Engineer: The target is a PHP domain-containing protein from Halobacteria, possibly a single domain of it: MIEADLHIHTSKSYDSLQSPEIVARYAEQAGLDAIAITDHNAYGAHEEVRSKTDSVLVIPGQEIRTSDYDDLVGLFLDQPVESTTFTSAIDEIHRQDGIAILPHPYRKVSEYPRSLLHQVDAIERINARSKEKNNAAAGELAAESTLPTVGGSDAHTPWEIGRARTRIEAATLSPAALKTALLEGKVQPLGTESPYYLFHGLSYGMELYKSMRETVVGQK

The starting design is a 63-residue minibinder: DEEEEFRRLSDDEAFEIFLYAYEEAARKFAEDTDDDDDDDYLRRYFRRLLRRYIYKYLRLRRQ

Folding the sequences together gives this model.
Amino acid sequence: MIEADLHIHTSKSYDSLQSPEIVARYAEQAGLDAIAITDHNAYGAHEEVRSKTDSVLVIPGQEIRTSDYDDLVGLFLDQPVESTTFTSAIDEIHRQDGIAILPHPYRKVSEYPRSLLHQVDAIERINARSKEKNNAAAGELAAESTLPTVGGSDAHTPWEIGRARTRIEAATLSPAALKTALLEGKVQPLGTESPYYLFHGLSYGMELYKSMRETVVGQK
Amino acid sequence: DEEEEFRRLSDDEAFEIFLYAYEEAARKFAEDTDDDDDDDYLRRYFRRLLRRYIYKYLRLRRQ
């Protein structure tokens, strides 16, 4: 069984603290076999993360905020997704043989018409940053759609990495084998909600950290 | 002084200290504040806590 955290942000995201090197280190410490780098509207941090680990498979990805509907996560991407609408972004993900995941259902949108649901490949049943009621509702949504279910931490800090994850039944630890298992639904989401206190001071903390690391005499 | 010591650390060393300090500051902040408190107060208080804990972990590293 392969353990993967399919939803992780790096310092390339505006709201994350963790450098690619820190992500790689904490993924190893969490016992993860694979991780996906899914920064907001950014692509490419996966290469630096990959250079910092010999043991963790790093999946290129992106979290996309669409202009017209819910967010998307694209996995196994060869290039950044530039489309900004829900359907166009999914088409772009699929054109590069990627997997489109509906992340954290019910965070932004309360209704999921069948015509939109059938376009994605999987639903993030468990997101560690989602409230338990939203994760439960995501489970009902997935059951109604018969889509595969995944889990991810939505980590923006290193101690969140691996708090939610996907167990993947694949023969080998390779991108092709993982992609096949995901599409075949040989996956099981696992995890628990991250502690709220980790998030709501984050912007203040990032602000101070940046100011203390600059050459300007510090703020007090 | 401790701020200059922190600034001189490598990026990884500084971030590691920040991680420990942030976790303590965030926990204490959540205990001590209300969502309805004034935003300027919240910002100042969190930054004071975080700086205090960074100082603490710099001292622990020296030992």
């Amino acid at each position: 069984m392969i353990e993967a955290d399919l939803h992780i942000h790096t310092s390339k995201s505006y709201d994350s603290l963790q450098s690619p090197e820190i992500v790689a280190r904490y993924a190893e410490q969490a016992g993860l076999d694979a991780i996906a780098i899914t920064d907001h509207n950014a692509y490419g941090a996966h290469e630096e993360v990959r250079s910092k680990t010999d043991s963790v498979l790093v999946i290129p990805g992106q979290e996309i905020r669409t202009s017209d509907y819910d967010d998307l996560v694209g996995l196994f991407l060869d290039q950044p997704v530039e489309s900004t609408t829900f359907t166009s972004a999914i088409d772009e993900i699929h054109r590069q043989d990627g997997i489109a995941i509906l992340p954290h259902p019910y965070r932004k949108v309360s209704e999921y018409p069948r015509s939109l649901l059938h376009q994605v490949d999987a639903i993030e049943r468990i997101n560690a940053r989602s409230k338990e009621k939203n994760n439960a509702a995501a489970g009902e949504l997935a059951a109604e759609s018969t889509l595969p279910t995944v889990g991810g931490s939505d980590a923006h800090t290193p101690w969140e990495i691996g708090r939610a994850r996907t167990r993947i039944e694949a023969a080998t630890l390779s991108p092709a084998a993982l992609k096949t298992a995901l599409l075949e639904g040989k996956v099981q989401p696992l995890g628990t909600e991250s502690p709220y206190y980790l998030f709501h001071g984050l912007s203040y903390g990032m602000e101070l950290y940046k100011s203390m690391r600059e050459t300007v005499v510090g703020q007090k | 002084d401790e701020e200059e010591e922190f600034r001189r650390l490598s990026d990884d060393e500084a971030f590691e200290i920040f991680l420990y300090a942030y976790e303590e500051a965030a926990r204490k902040f959540a205990e001590d504040t209300d969502d309805d408190d004034d935003d300027d107060y919240l910002r100042r208080y969190f930054r004071r806590l975080l700086r205090r804990y960074i100082y603490k972990y710099l001292r622990l590293r020296r030992q």

Where does it sit?

Analyst: On a largely hydrophobic helical surface spanning target residues 196 to 213, beside the target's Leu17, Gln18, Ile22, Pro158 and Trp159. The binder's second helix lays Phe15, Phe18 and Tyr22 across it, with the first and third helices alongside. All structures and binding effects here are computational predictions, with no experimental measurements behind them.

Engineer: What comes of changing the binder's Ala14 to Gly and Ala30 to Gly?

Analyst: The mutant is predicted to bind far better and becomes the working design. Ala14, in the second helix, rested against target Arg213. Now the binder repositions, and the backbones of Gly14 and Ser10 hydrogen-bond to target Tyr209, while Phe6 and Arg7 give up their bonds to target Arg213. Loop position 30 stays peripheral. Losing a methyl at 14 may let Tyr209 approach the backbone, though neither substitution appears alone.

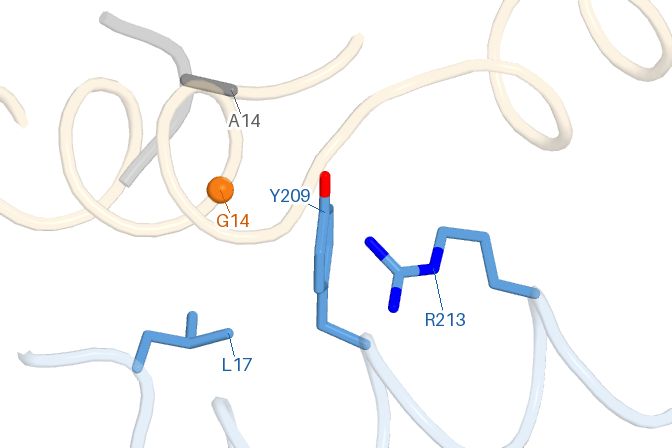
Ala14 to Gly near target Leu17, Tyr209 and Arg213, with old side chains gray, new ones orange and target residues blue. Throughout, dashed lines are the polar contacts of just the one model drawn; some don't hold up in repeat predictions, and the text doesn't count them.

Engineer: And Tyr22 to Met, Asp37 to Asn and Arg47 to Tyr?

Analyst: That underperforms badly in silico. Tyr22 lay against target Trp159, Phe199 and Leu202; of these, Met keeps only Trp159. Asn37 has no lasting contact, Tyr47 gains a hydrogen bond to target Glu207, and the binder shifts, breaking Ser10's bond to target Tyr209. A flexible chain may fill the space at 22 less well than a ring.

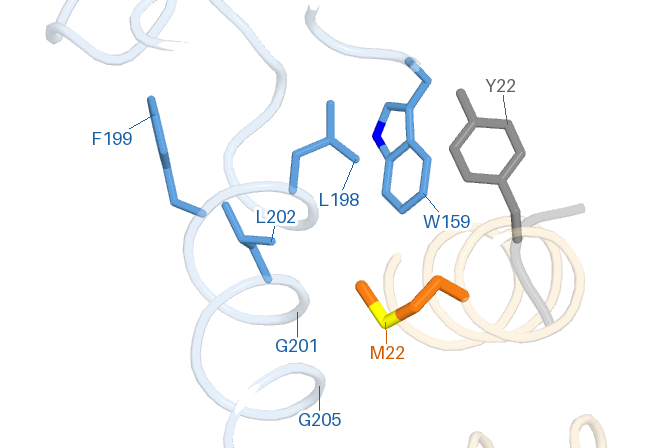
Tyr22 to Met among target Trp159, Phe199, Leu202 and Gly205.

Engineer: What about Phe6 to Ala, Phe15 to Leu and Phe46 to Asp?

Analyst: They are expected to reduce affinity sharply, and no reliable placement emerges. Phe6 covered target Tyr209, Met212 and Arg213, Phe15 met target Leu17, Gln18, Ile22 and Pro158, and Phe46 lay over target Gly201 and Leu202. Stripping these rings and bringing a charge to a nonpolar surface could each contribute.

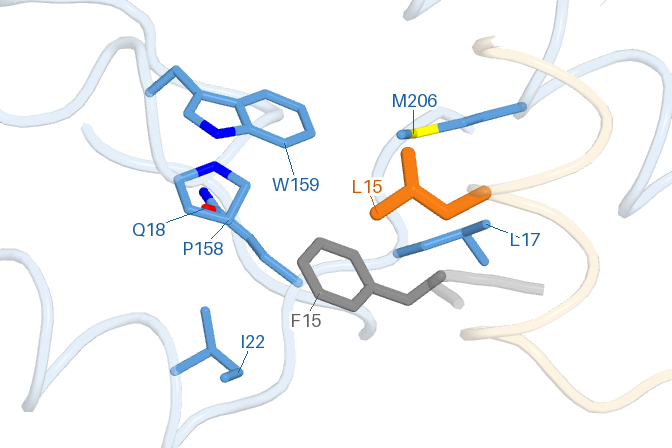
Phe15 to Leu beside target Leu17, Gln18, Ile22 and Pro158.

Engineer: Suppose we take Leu9 to Phe, Glu13 to Arg and Phe18 to Leu.

Analyst: Predicted binding is much worse, and the binder's position is uncertain. Loop residue Leu9 leaned on target Tyr209, which Glu13 only grazed, and Phe18 bridged target Leu17, Leu202, Gly205 and Met206. Leucine may be too small for that span, but the effects are entangled.

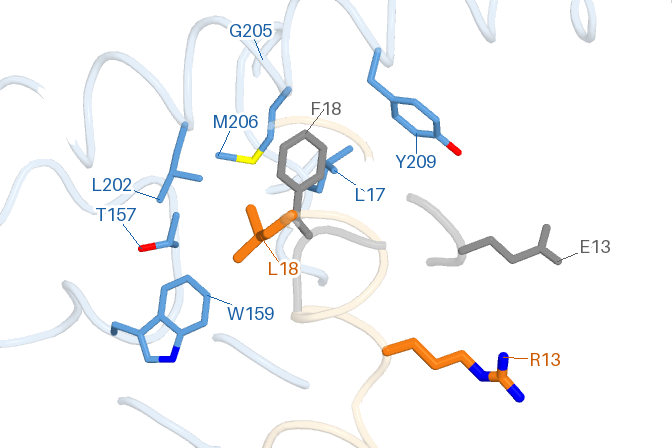
Phe18 to Leu and Glu13 to Arg, with target Leu17, Leu202, Met206 and Tyr209.

Engineer: How about Leu9 to Val, Phe18 to Leu and Arg43 to Lys?

Analyst: These are predicted to destabilize the complex greatly, leaving no dependable model. Lys keeps the charge of Arg43, which lay along target Tyr204 from the third helix. The other substitutions shrink hydrophobic side chains at the interface, a plausible cost.

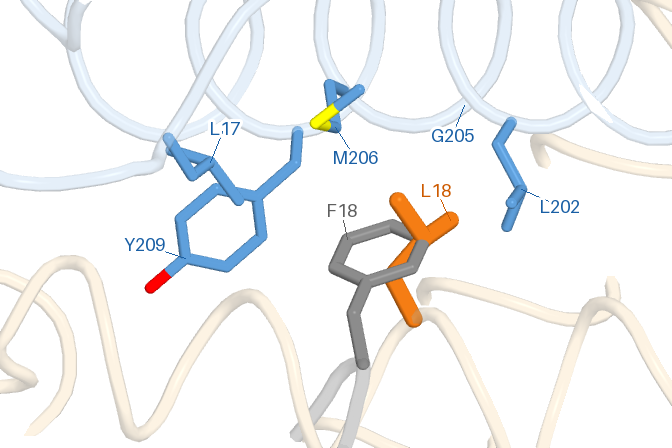
Phe18 to Leu near target Leu17, Leu202, Gly205 and Met206.

Engineer: What happens with Ala25 to Asp and Phe29 to Lys?

Analyst: The pair is predicted to be very harmful, with the docking unresolved. Ala25 skimmed target Leu198, and Phe29 nestled against target Tyr197 and Leu198. That patch probably offers little compensation for taking charged groups out of water.

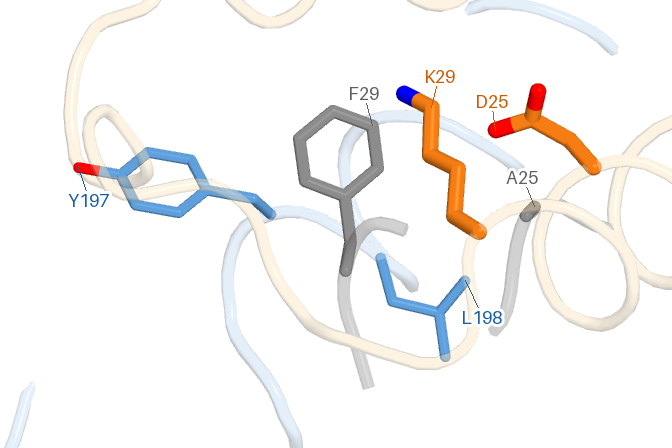
Phe29 to Lys and Ala25 to Asp, overlaid on the earlier pose, beside target Tyr197 and Leu198.

Engineer: And Phe18 to Leu with Ala25 to Leu?

Analyst: It underperforms by a wide margin in silico. Leu18 keeps target Gly205 and Met206 but loses Leu17 and Leu202, while Leu25 finds no stable partner. The binder moves, and Gly14's bond to target Tyr209 goes. Every mutant so far with Leu18 fares poorly, suggesting that the ring's reach matters, although it never changes alone.

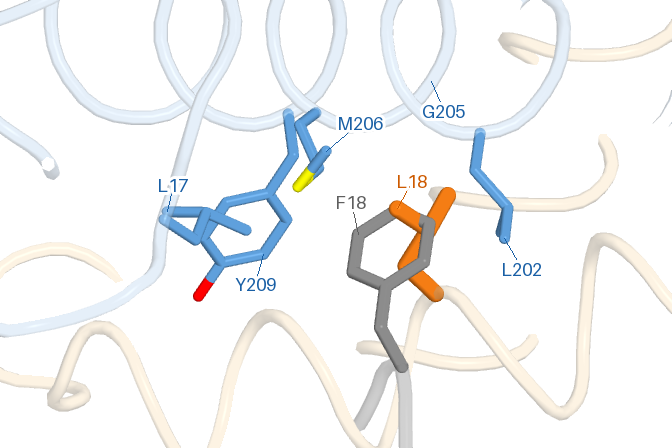
Phe18 to Leu, shown with target Leu17, Leu202, Gly205 and Met206.

Engineer: What do Leu9 to Ile and Glu13 to Arg do?

Analyst: They are expected to reduce affinity greatly, and the binding mode is unclear. Leu9 touched target Tyr209 and bonded through its backbone to target Arg213. Isoleucine branches closer to the backbone and might disturb that loop, or the charge reversal at 13 could be responsible.

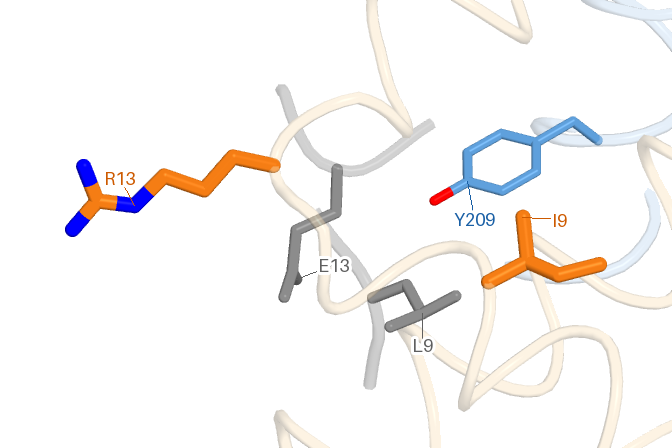
Leu9 to Ile and Glu13 to Arg, superimposed on the earlier pose, near target Tyr209.

Engineer: Consider Arg7 to Met, Ser10 to Trp and Arg43 to Val.

Analyst: The mutant is predicted to bind far worse, with no trustworthy arrangement. Arg7 touched target Val216, Arg43 target Tyr204, and Ser10's backbone bonded to target Tyr209 and Arg213. Tryptophan may crowd that close approach, though the lost arginines could matter too.

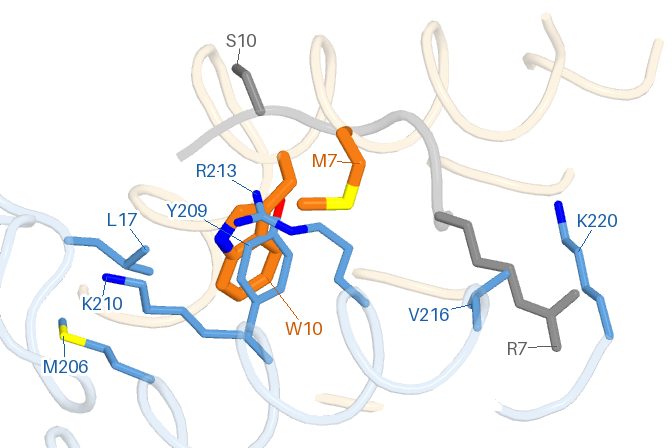
Arg7 to Met and Ser10 to Trp, placed on the earlier pose, with target Tyr209, Arg213 and Val216.

Engineer: What of Tyr22 to Phe and Ala26 to Asp?

Analyst: These are predicted to be harmless, with no clear gain, so the working design stands. Phe22 retains target Trp159, Phe199 and Leu202 and adds Leu198, which Asp26 also meets more fully than Ala did. The hydroxyl at 22 appears dispensable when the ring remains.

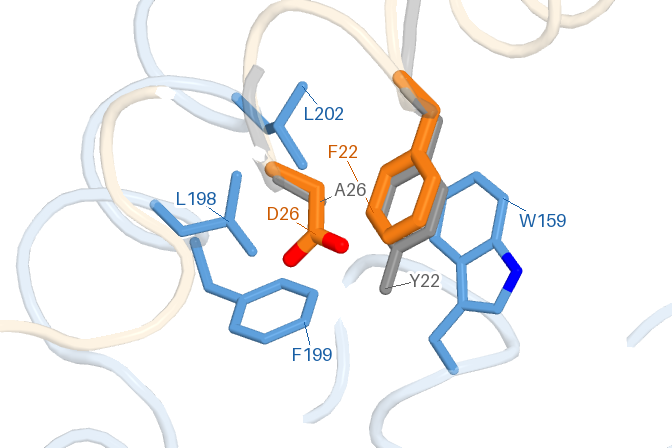
Tyr22 to Phe and Ala26 to Asp beside target Trp159, Leu198, Phe199 and Leu202.

Engineer: And Arg7 to Asn, Leu9 to Ala and Tyr22 to Phe?

Analyst: In silico, that underperforms severely. Asn7 and Ala9 make backbone bonds to target Arg213, but Ala9 lacks leucine's contact with target Tyr209. The binder slips, Ser10 and Gly14 lose their bonds to that tyrosine, and Phe22 keeps only target Leu202. Since Phe22 was just tolerated, suspicion falls on positions 7 and 9.

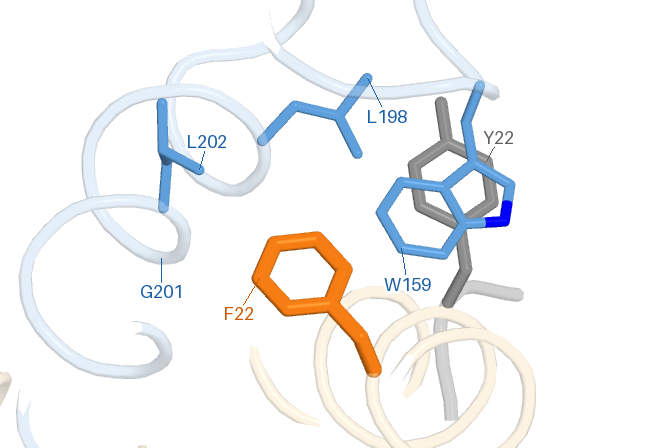
Tyr22 to Phe, with the old binder laid onto the new pose, near target Trp159, Leu198 and Leu202.

Engineer: How do Phe15 to Asp and Thr33 to Ser fare?

Analyst: They are predicted to destabilize the complex substantially. Asp15 abandons the ring's site at target Leu17, Gln18, Ile22 and Pro158 and hydrogen-bonds to target Tyr209. The resulting shift brings binder Asp12 near the like-charged target Glu21, while position 33 remains marginal. The new bonds apparently cannot replace the hydrophobic packing.

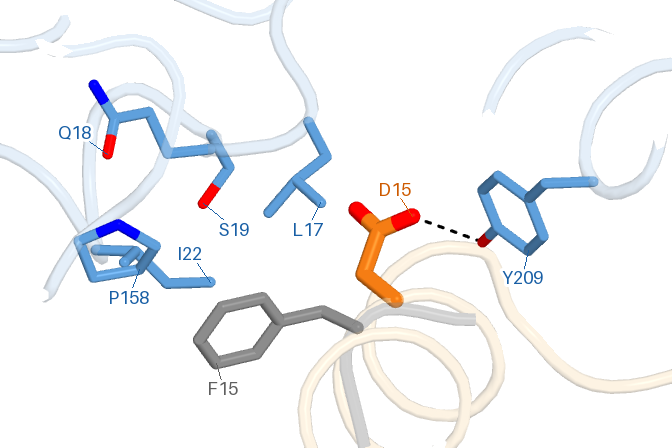
Phe15 to Asp with target Leu17, Gln18, Ile22, Pro158 and Tyr209.

Engineer: What about Phe6 to Leu and Ala25 to Ile?

Analyst: Predicted binding is worse, though the drop is milder than the preceding ones. Leu6 holds target Met212 and Arg213 but no longer reaches Tyr209. Ile25 gains target Leu202, while binder Tyr22 loses target Phe199. Either the smaller residue at 6 or added bulk at 25 could explain it.

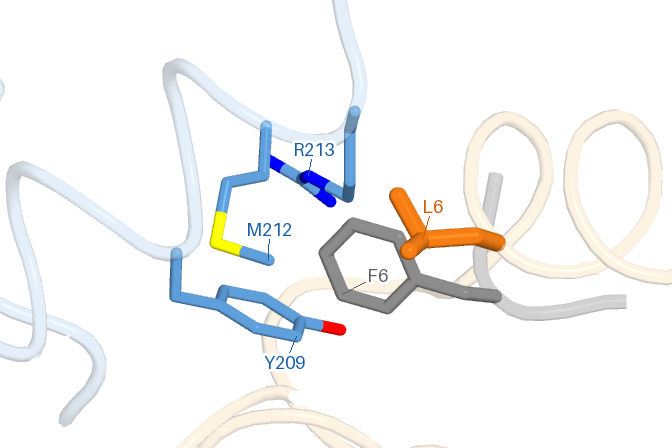
Phe6 to Leu against target Tyr209, Met212 and Arg213.

Engineer: Suppose we change Gly14 to Ala, Ala26 to Lys and Arg27 to Glu.

Analyst: The combination is predicted to be strongly harmful. Ala14 touches target Tyr209, but the backbone bonds to it from positions 10 and 14 disappear. Lys26 lies against target Leu198, and position 27 has no consistent contact before or after. This fits the idea that even a methyl at 14 holds the tyrosine away.

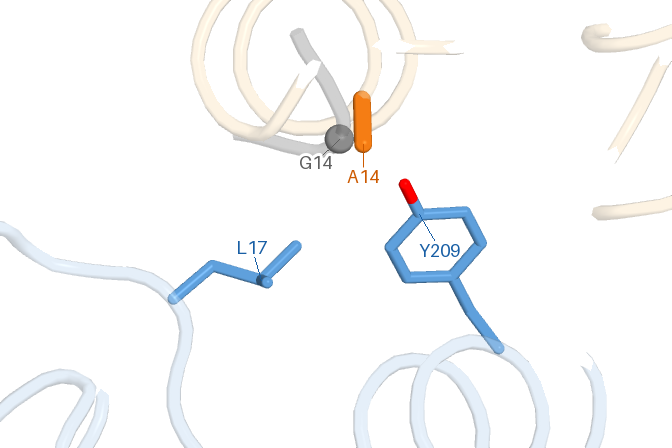
Gly14 to Ala beside target Leu17 and Tyr209.

Engineer: And Phe15 to Asp with Ala26 to Ile?

Analyst: A large reduction in affinity is expected. Ile26 gains contact with target Tyr197, Leu198 and Gly201, but Asp15 again leaves the hydrophobic site for target Tyr209, and the binder shifts. Similar results with different companions point toward Asp15 as the cause.

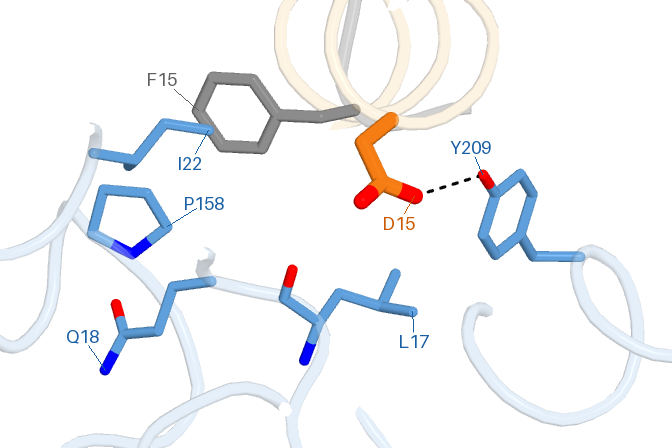
Phe15 to Asp near target Leu17, Gln18, Ile22, Pro158 and Tyr209.

Engineer: What follows from Glu4 to Phe, Ile17 to Val and Leu50 to Met?

Analyst: The mutant is predicted to bind much worse, and its placement is unreliable. Binder Glu4 had no regular partner, binder Ile17 brushed target Tyr209, and Leu50 sat against target Leu208 and Tyr209. These contacts don't readily explain so large a drop.

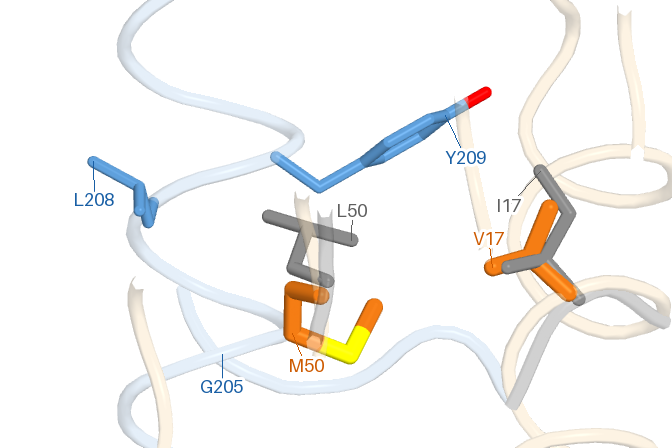
Leu50 to Met and Ile17 to Val near target Gly205, Leu208 and Tyr209.

Engineer: And Ala26 to Lys, Asp35 to Glu and Asp37 to Val?

Analyst: This outperforms the working design in silico and replaces it. Asp37, in the loop before the third helix, only skirted target Tyr197; Val37 rests against it and adds a backbone hydrogen bond. Lys26 contacts target Leu198, while Glu35 stays peripheral. A nonpolar group plausibly suits the tyrosine ring better than a carboxylate, but credit cannot be separated. Lys26's presence here also makes it a less likely cause of the earlier loss with Ala14.

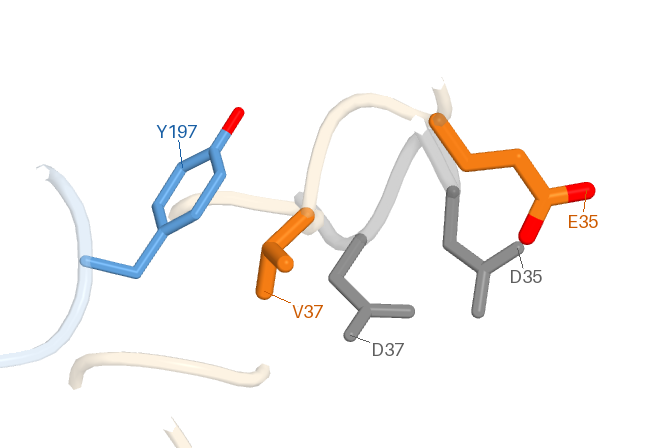
Asp37 to Val and Asp35 to Glu beside target Tyr197.

Engineer: Which design is best overall?

Analyst: That one, carrying Gly14, Lys26, Gly30, Glu35 and Val37. It is predicted to bind far better than the start, with a confidently modelled interface: DEEEEFRRLSDDEGFEIFLYAYEEAKRKFGEDTDEDVDDDYLRRYFRRLLRRYIYKYLRLRRQ

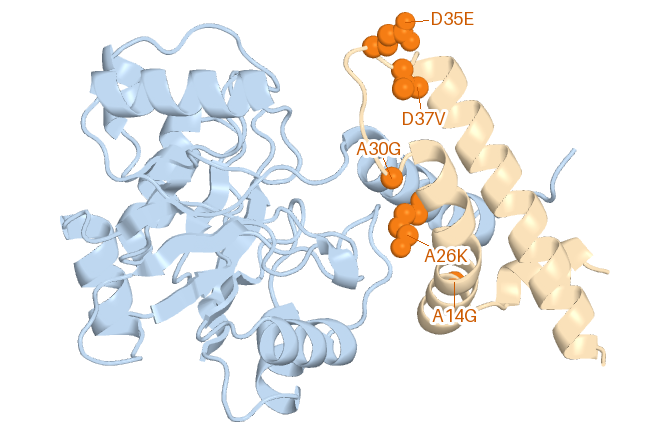
The final complex, with the target pale blue, the binder pale orange and side chains that differ from the start as orange spheres.

Engineer: So what does this target want from a binder?

Analyst: The predictions favor a close backbone approach to target Tyr209, with glycine at binder position 14, supported by Ser10, Leu9 and Phe6. They favor aromatic rings across the hydrophobic surface: Phe15 toward target Leu17, Ile22 and Pro158, Phe18 over target Leu202 and Met206, and Tyr or Phe at 22 against target Trp159. Binder Phe29 and Val37 offer nonpolar contact around target Tyr197, while Phe46 and Leu50 hold the third helix against the site. Position 26 tolerates either charge.

Since the substitutions come in groups, individual assignments remain inferences. Still, the predictions argue against shrinking the central rings, putting charge at 15, 29 or 46, or adding bulk at 10 or 14, where the binder's backbone meets the target.